Minibinder mutants against a Bacillales single-stranded DNA-binding protein

The target is a single-stranded DNA-binding protein from Bacillales, with the sequence: MFNNVTLVGRFTRDPELTYTKDGTAVCNFTLAVQRSFRNMHGDIDADFIPVTVWRKQAENTSLYCHKGALVGVTGRINTRIYENKDQKRVQMVEVNADQVRFLKLNGSSETSRTPVNREEKPLTPVHPSESAAMTKTT

The starting binder sequence is: ALLTLLIISARASIRIIERTYRILKRITRRTIRRLNRRRNRRTTRRVERTYIKIVRILWSTRITLSSLIA

Structure prediction before any mutation:
Amino acid sequence: MFNNVTLVGRFTRDPELTYTKDGTAVCNFTLAVQRSFRNMHGDIDADFIPVTVWRKQAENTSLYCHKGALVGVTGRINTRIYENKDQKRVQMVEVNADQVRFLKLNGSSETSRTPVNREEKPLTPVHPSESAAMTKTT
Amino acid sequence: ALLTLLIISARASIRIIERTYRILKRITRRTIRRLNRRRNRRTTRRVERTYIKIVRILWSTRITLSSLIA
Repeated sequence: MFNNVTLVGRFTRDPELTYTKDGTAVCNFTLAVQRSFRNMHGDIDADFIPVTVWRKQAENTSLYCHKGALVGVTGRINTRIYENKDQKRVQMVEVNADQVRFLKLNGSSETSRTPVNREEKPLTPVHPSESAAMTKTT
Repeated sequence: ALLTLLIISARASIRIIERTYRILKRITRRTIRRLNRRRNRRTTRRVERTYIKIVRILWSTRITLSSLIA
């Protein structure tokens, strides 16, 4: 049956890599997915979607993504029901990701992209103050 | 008294492991960015594999210590 979801959102915190007892890599995280437009008051609400990714993609996601990184996710919706400590039924909805695509890795500065190899670097990146700033701030 | 010291030590060790993971992740990301600027893909892949091996060890140790104090 059809069960497919596509999300674009940002990490609410740094994703962490964990492992199952069998040694399978897994990364559980929450995406903040904003609505497509703002209301008349300029407010945009966000939905917070729990996502699980496995194996190689868990490793890559946890390594490369930070809080606030923008990613695209494709996968399927799963529901889970479990009892909490008070013996109450709790239903959780989560996305089981098939693919995570990194759209914007906002890791170290306010810029959307790291200036990795876009242009030739200066011989020394900066005067002493900018060198100190690179050492000090990051 | 000995059991109490072991539990305190295990909890401290878990905190150290969690901090080590965060530091390792930050350093690994910086290293990969530099390697990508130099287009050194072979070393980048080696760094990625080494990082994953270390993280697996840290996670296994953390789980073992958590079981000990549970």

All structures and binding effects described here come from computation, not from measurement.

As a result of R29K+R56N, predicted affinity falls sharply. In the parent sequence, Arg29 on the first helix hydrogen bonds to the backbone of target Ser62, Leu63 and Cys65 and rests against Leu63 and His66. Arg56 on the second helix lies against target Tyr19 and bonds to the Gly23 backbone. The mutant cannot be placed reliably on the target. Lysine has fewer hydrogen bond donors than arginine and asparagine has far less reach, so either mutation could be responsible. Both arginines stay.

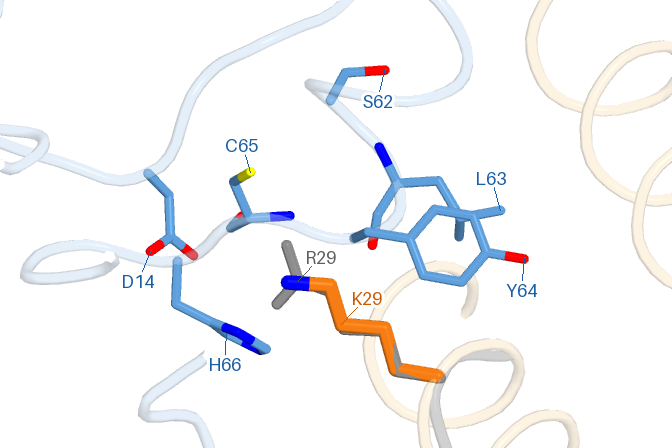
R29K overlaid on the parent's pose near target Ser62, Leu63, Cys65 and His66, with the old side chain gray, the new one orange and target residues blue. These views use one predicted model apiece and draw its polar contacts as dashes; the description keeps to bonds found in a majority of the models.

Predicted binding strength for the K25E mutant is far lower than for the parent sequence. Lys25, on the binder's first helix, donates hydrogen bonds to the backbone of target Pro15 and Ser62. With glutamate there, no dependable binding arrangement emerges. A carboxylate cannot donate to backbone carbonyls and may also be repelled by nearby target Asp14, which would account for the size of the loss. Lys25 is retained.

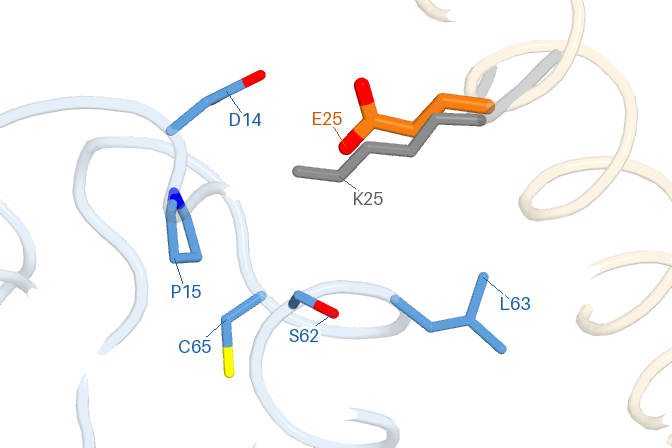
K25E overlaid on the parent's pose, with target Asp14, Pro15 and Ser62.

The R29V+W59L mutant is expected to bind less tightly than the parent sequence. Binder Val29 still touches target Leu63 but has no way to make the arginine's backbone hydrogen bonds. On the second helix, Leu59 meets target Leu17 and Tyr19, where the tryptophan met Thr18 and Tyr19. The binder shifts, and its Lys25 lets go of target Pro15. New contacts, including a salt bridge from binder Arg56 to target Glu59, apparently do not compensate. Neither mutation is kept.

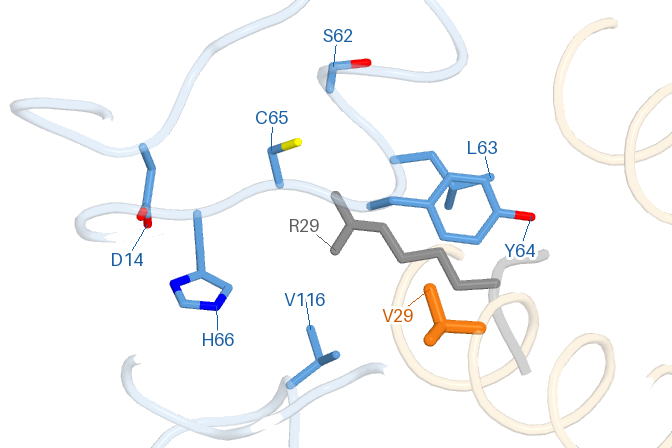
R29V beside target Ser62, Leu63, Cys65 and His66.

I52F is predicted to be favorable for binding. Ile52, in the binder's second helix, lies only against target Glu59, whereas phenylalanine also reaches Leu17 and Leu63. The larger ring probably helps by covering nonpolar surface that isoleucine leaves open, bridging a target loop and the neighboring helix. This mutant becomes the parent sequence.

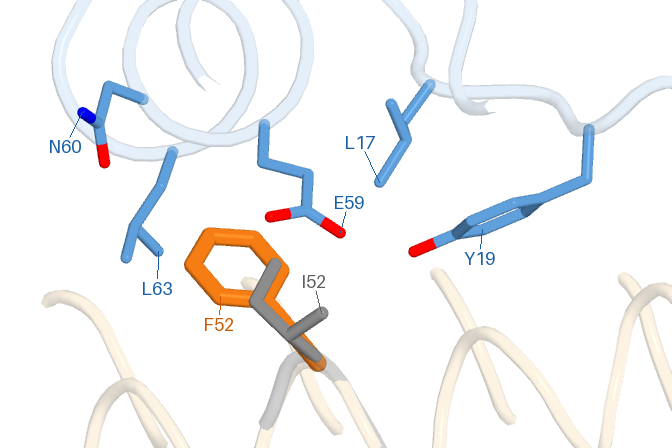
I52F with target Leu17, Glu59 and Leu63, the earlier binder superposed on the new pose.

F52W+W59Y is evaluated for its effect on binding, and the prediction is strongly unfavorable. The parent has Phe52 against target Leu17, Glu59 and Leu63, while its Trp59 now bonds to the target's Leu17 backbone and leans on Tyr19. The mutant yields no trustworthy complex. Tryptophan may be too bulky at position 52, or the lost bond at position 59 may matter, and this pair alone cannot tell which. The parent sequence is unchanged.

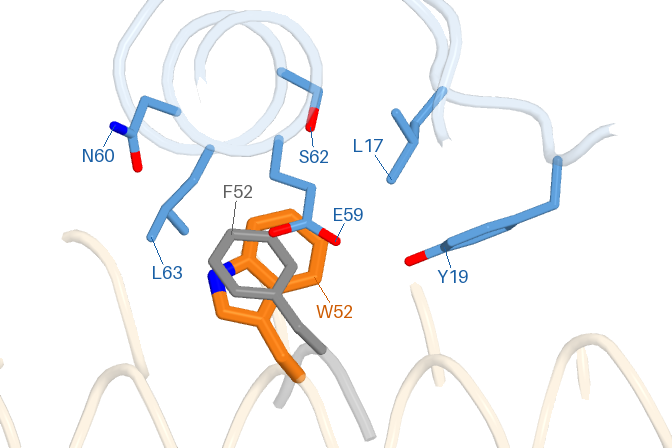
F52W among target Leu17, Glu59 and Leu63.

With W59Y in place, the modelled binder engages the target better than the parent sequence does. Binder Tyr59 gives up the tryptophan's bond to target Leu17 and settles against Thr18 and Tyr19 on a target strand. As the pose moves, binder Arg62 gains a salt bridge to target Glu16. Binder Tyr21 loses its own bond to target Leu17, and Lys25 and Arg29 lose salt bridges they had formed with target Asp14. The smaller ring may allow a better overall seating, though the contacts alone do not explain the gain. W59Y is carried forward, and its result points to Trp52 as the problem in the preceding pair.

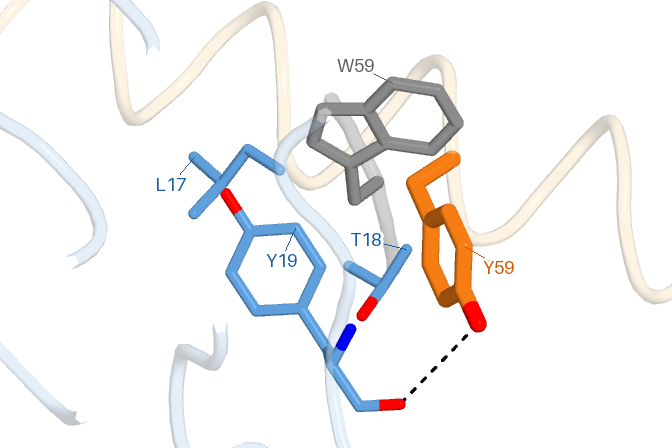
W59Y next to target Leu17, Thr18 and Tyr19.

As a result of N36Q, predicted affinity holds roughly steady. Asn36, on the binder's first helix, has no lasting contact with the target in this parent. The pose shifts and the longer glutamine just grazes target Tyr64 and Pro115, presumably too lightly to matter. Asn36 remains.

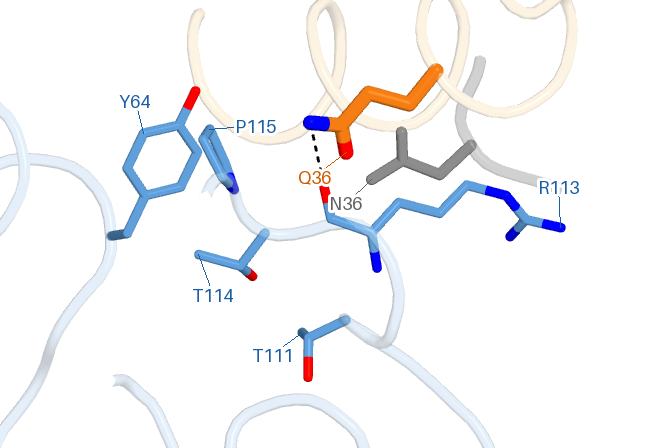
N36Q with target Tyr64 and Pro115.

Computed binding strength for the R33L mutant seems level with the parent sequence. Neither arginine nor leucine at this first-helix position holds on to the target, although the pose moves. In this setting the lost charge appears to cost nothing and the nonpolar side chain finds no partner, so the mutant is not adopted.

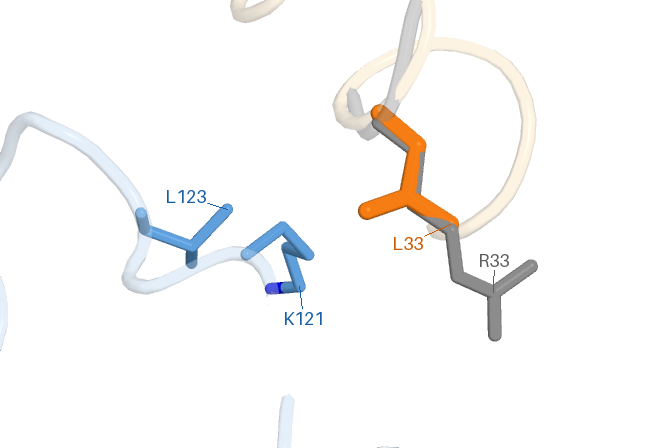
R33L with target Lys121 and Leu123, the earlier binder superposed on the new pose.

The I32V+R33L mutant is predicted to bind more tightly than the parent sequence. Binder Val32 keeps the isoleucine's contact with target Tyr64, and Leu33 now meets that ring too. In the shifted pose, binder Arg29 also lies against target Tyr64, Asn36 hydrogen bonds to it, and Tyr21 rests on target Glu16. Since R33L alone is neutral, I32V seems necessary, perhaps because the smaller valine lets the helix close around the tyrosine. Whether it would suffice alone is untested. The double mutant becomes the parent sequence.

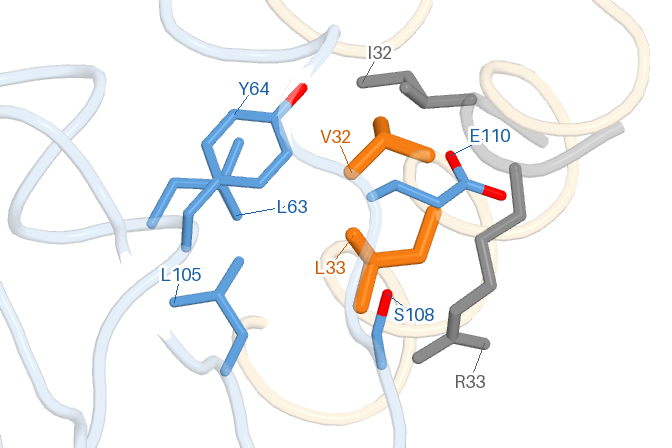
I32V+R33L near target Leu63, Tyr64 and Leu105.

L33F+E48Q is predicted to be unfavorable for binding. On the second helix, Gln48 preserves the glutamate's hydrogen bond to target Tyr64. Binder Phe33, however, loses the leucine's contact with that residue, and Asn36 no longer bonds to it. This suggests that a rigid ring fits position 33 poorly, although the lost charge at position 48 could contribute. Both mutations are dropped.

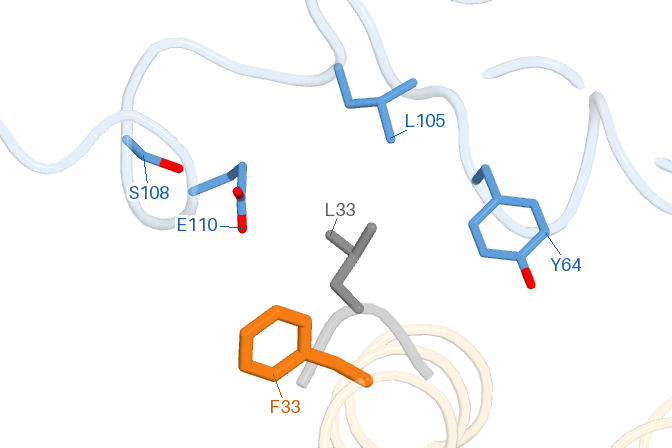
L33F with target Tyr64 and Leu105.

L33M is assessed for its effect on binding, and the computed call is neutral. Methionine keeps the leucine's contact with target Tyr64 and extends to Leu105, while binder Tyr21 comes away from target Glu16. A flexible nonpolar chain seems an adequate substitute here, but with no clear advantage the parent keeps Leu33.

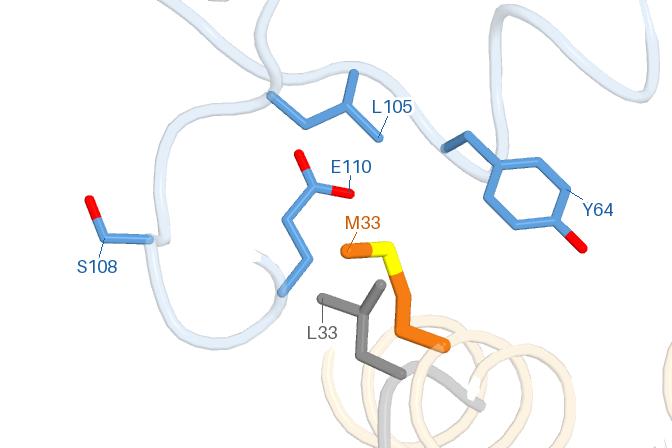
L33M between target Tyr64 and Leu105.

With L33R+F52L in place, the predicted hold on the target is weaker than the parent's. Binder Arg33 leaves target Tyr64 and only brushes Ser108. Binder Leu52 touches target Glu59 but misses Leu17 and Leu63, just as isoleucine did. Binder Asn36 and Tyr21 also lose their contacts with target Tyr64 and Glu16, while Arg29 adds a bond to the target's Leu63 backbone. Reduced nonpolar contact at either mutated site could explain the decline, and the parent sequence stands.

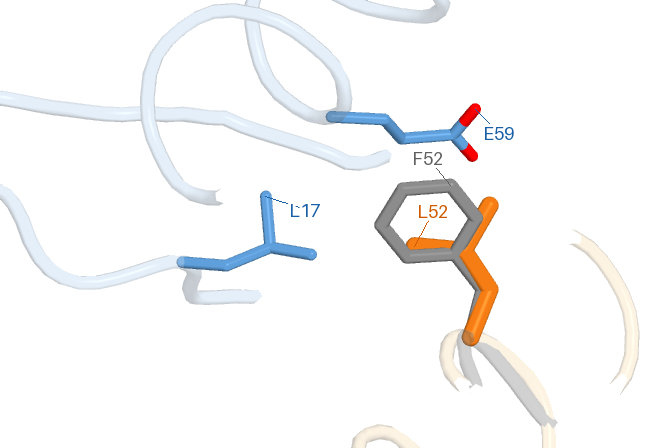
F52L with target Leu17 and Glu59, the earlier binder superposed on the new pose.

As a result of R45M+R56I, predicted affinity decreases. Position 45 of the binder's second helix has no stable contact as either residue. Binder Ile56 still lies against target Tyr19 but cannot make the arginine's hydrogen bond to the Gly23 backbone. Binder Val55 and Tyr21 part from target Leu17 and Glu16 respectively, though Arg29 gains a bond to the target's Leu105 backbone. R56I is the likelier cause, but it is not tested alone. Neither mutation is kept.

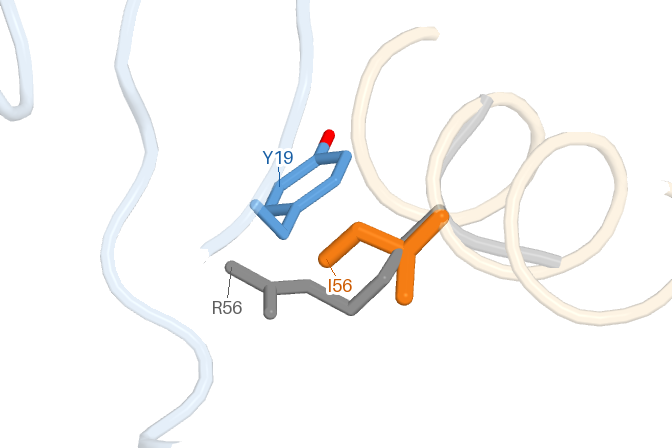
R56I beside target Tyr19, the earlier binder superposed on the new pose.

Binding strength for the F52Y mutant is computed to be about the same as for the parent sequence. The tyrosine keeps the ring contacts with target Glu59 and Leu63 and adds hydrogen bonds to Asn60 and the Glu59 backbone, but loses Leu17. Binder Tyr21 and Arg29 gain bonds to the backbone of target Leu17 and Leu105 respectively. The polar gains may simply offset the lost packing and the cost of taking a hydroxyl out of water. Phe52 stays.

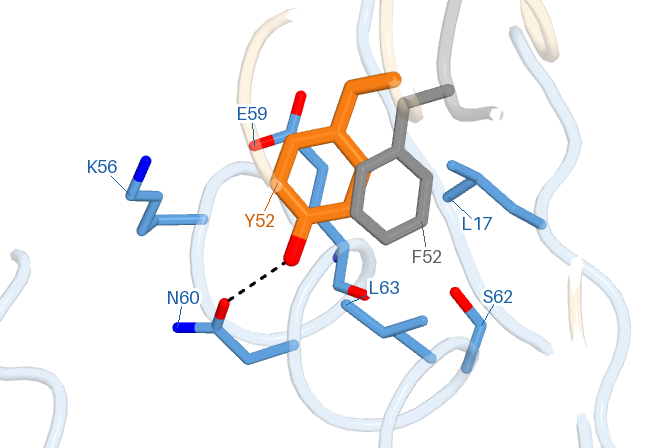
F52Y with target Leu17, Glu59, Asn60 and Leu63.

The R15I+Y59W mutant should, by prediction, bind less tightly than the parent sequence. Position 15 of the binder's first helix has no steady contact before or after. Binder Trp59 still covers target Thr18 and Tyr19 but lacks the bond that the tyrosine makes to the Tyr19 backbone in this parent. The pose shifts, separating binder Lys25 from target Leu63 and Cys65 and binder Tyr21 from target Glu16, while Arg29 gains a bond to the target's Leu63 backbone. The decline fits the earlier preference for tyrosine at position 59, though R15I may play a part. The mutant is set aside.

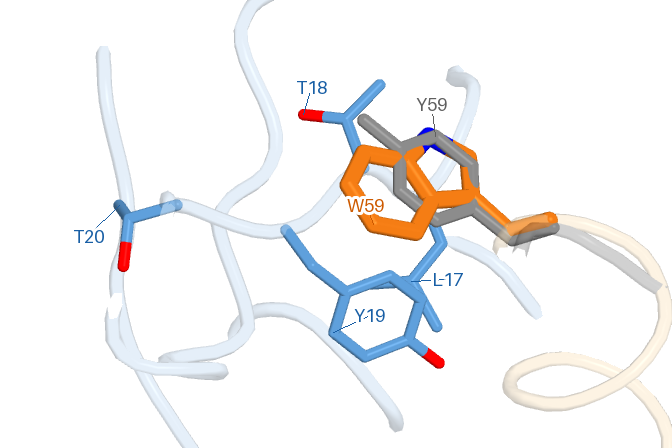
Y59W with target Thr18 and Tyr19, the earlier binder superposed on the new pose.

E48R is predicted to be neutral for binding. The binder trades the glutamate's hydrogen bond to target Tyr64 for an arginine bond to Asn60, which brings the new positive charge close to target Lys56. Binder Asn36 also loses its bond to target Tyr64. The contacts do not show why these drawbacks cost so little. Glu48 is retained.

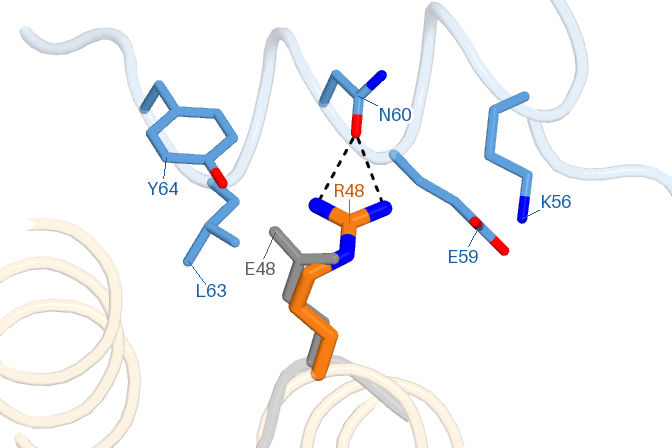
E48R with target Lys56, Asn60 and Tyr64.

E48K is evaluated for its effect on binding, and the modelled result is neutral. Lysine likewise switches the hydrogen bond from target Tyr64 to Asn60, and it also lies against Leu63. With two charge reversals tolerated, binder position 48 appears to accept long polar side chains of either sign. The parent sequence is unchanged.

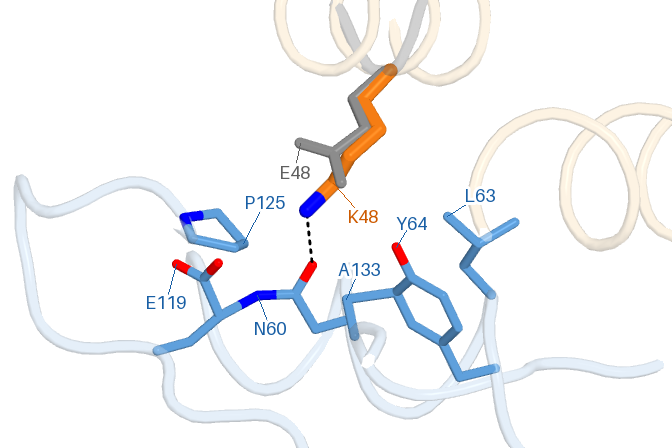
E48K with target Asn60, Leu63 and Tyr64, the earlier binder superposed on the new pose.

With R15A in place, the target is predicted to be engaged about as well as by the parent sequence. Neither side chain makes a lasting contact, so binder Arg15 appears dispensable. That makes Y59W the more probable cause of the loss with R15I+Y59W. The parent keeps Arg15.

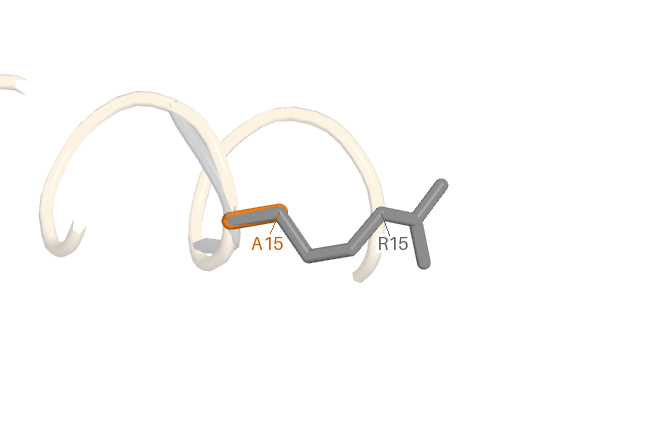
R15A, the earlier binder superposed on the new pose, with no target residue near enough to show.

The best design overall carries I32V+R33L+I52F+W59Y. It is predicted to bind far better than the starting binder, with a confidently modelled interface, and its sequence is: ALLTLLIISARASIRIIERTYRILKRITRRTVLRLNRRRNRRTTRRVERTYFKIVRILYSTRITLSSLIA

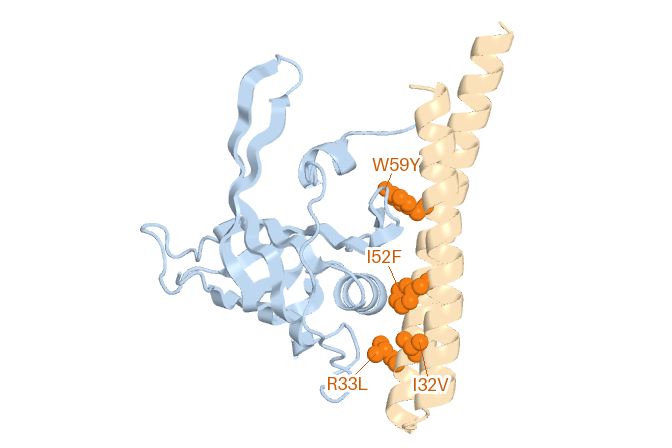
The whole final complex, with the target pale blue, the binder pale orange and the side chains that differ from the start as orange spheres.

For this target, the predictions favor two helices that combine backbone hydrogen bonds with close nonpolar packing. On the first helix, long positive donors suit binder positions 25 and 29: Lys25 bonds to the backbone of target Pro15, Ser62 and Cys65, and Arg29 to that of Tyr64 and Asn106. Target Tyr64 is best served by a small aliphatic residue at binder position 32 with leucine or methionine at 33, supported by hydrogen bonds from Asn36 and Glu48. Binder Thr28 and Tyr51 cover target Leu63, and binder Tyr21 and Val55 meet target Glu16 and Leu17, though these four are never mutated.

On the second helix, the predictions favor phenylalanine or tyrosine at position 52, against target Glu59 and Leu63. They also favor Arg56, which spans target Tyr19 and Gly23, and tyrosine over tryptophan at position 59, along target Thr18 and Tyr19. Binder Arg62 adds a salt bridge to target Glu16, while positions 15 and 48 show some latitude. The clearest choices to avoid are glutamate at 25 and tryptophan at 52, and isoleucine at 52 is also predicted to be weaker than phenylalanine. Leucine at 52, phenylalanine at 33 and replacements for Arg29 or Arg56 look unfavorable too, although that evidence comes only from double mutants.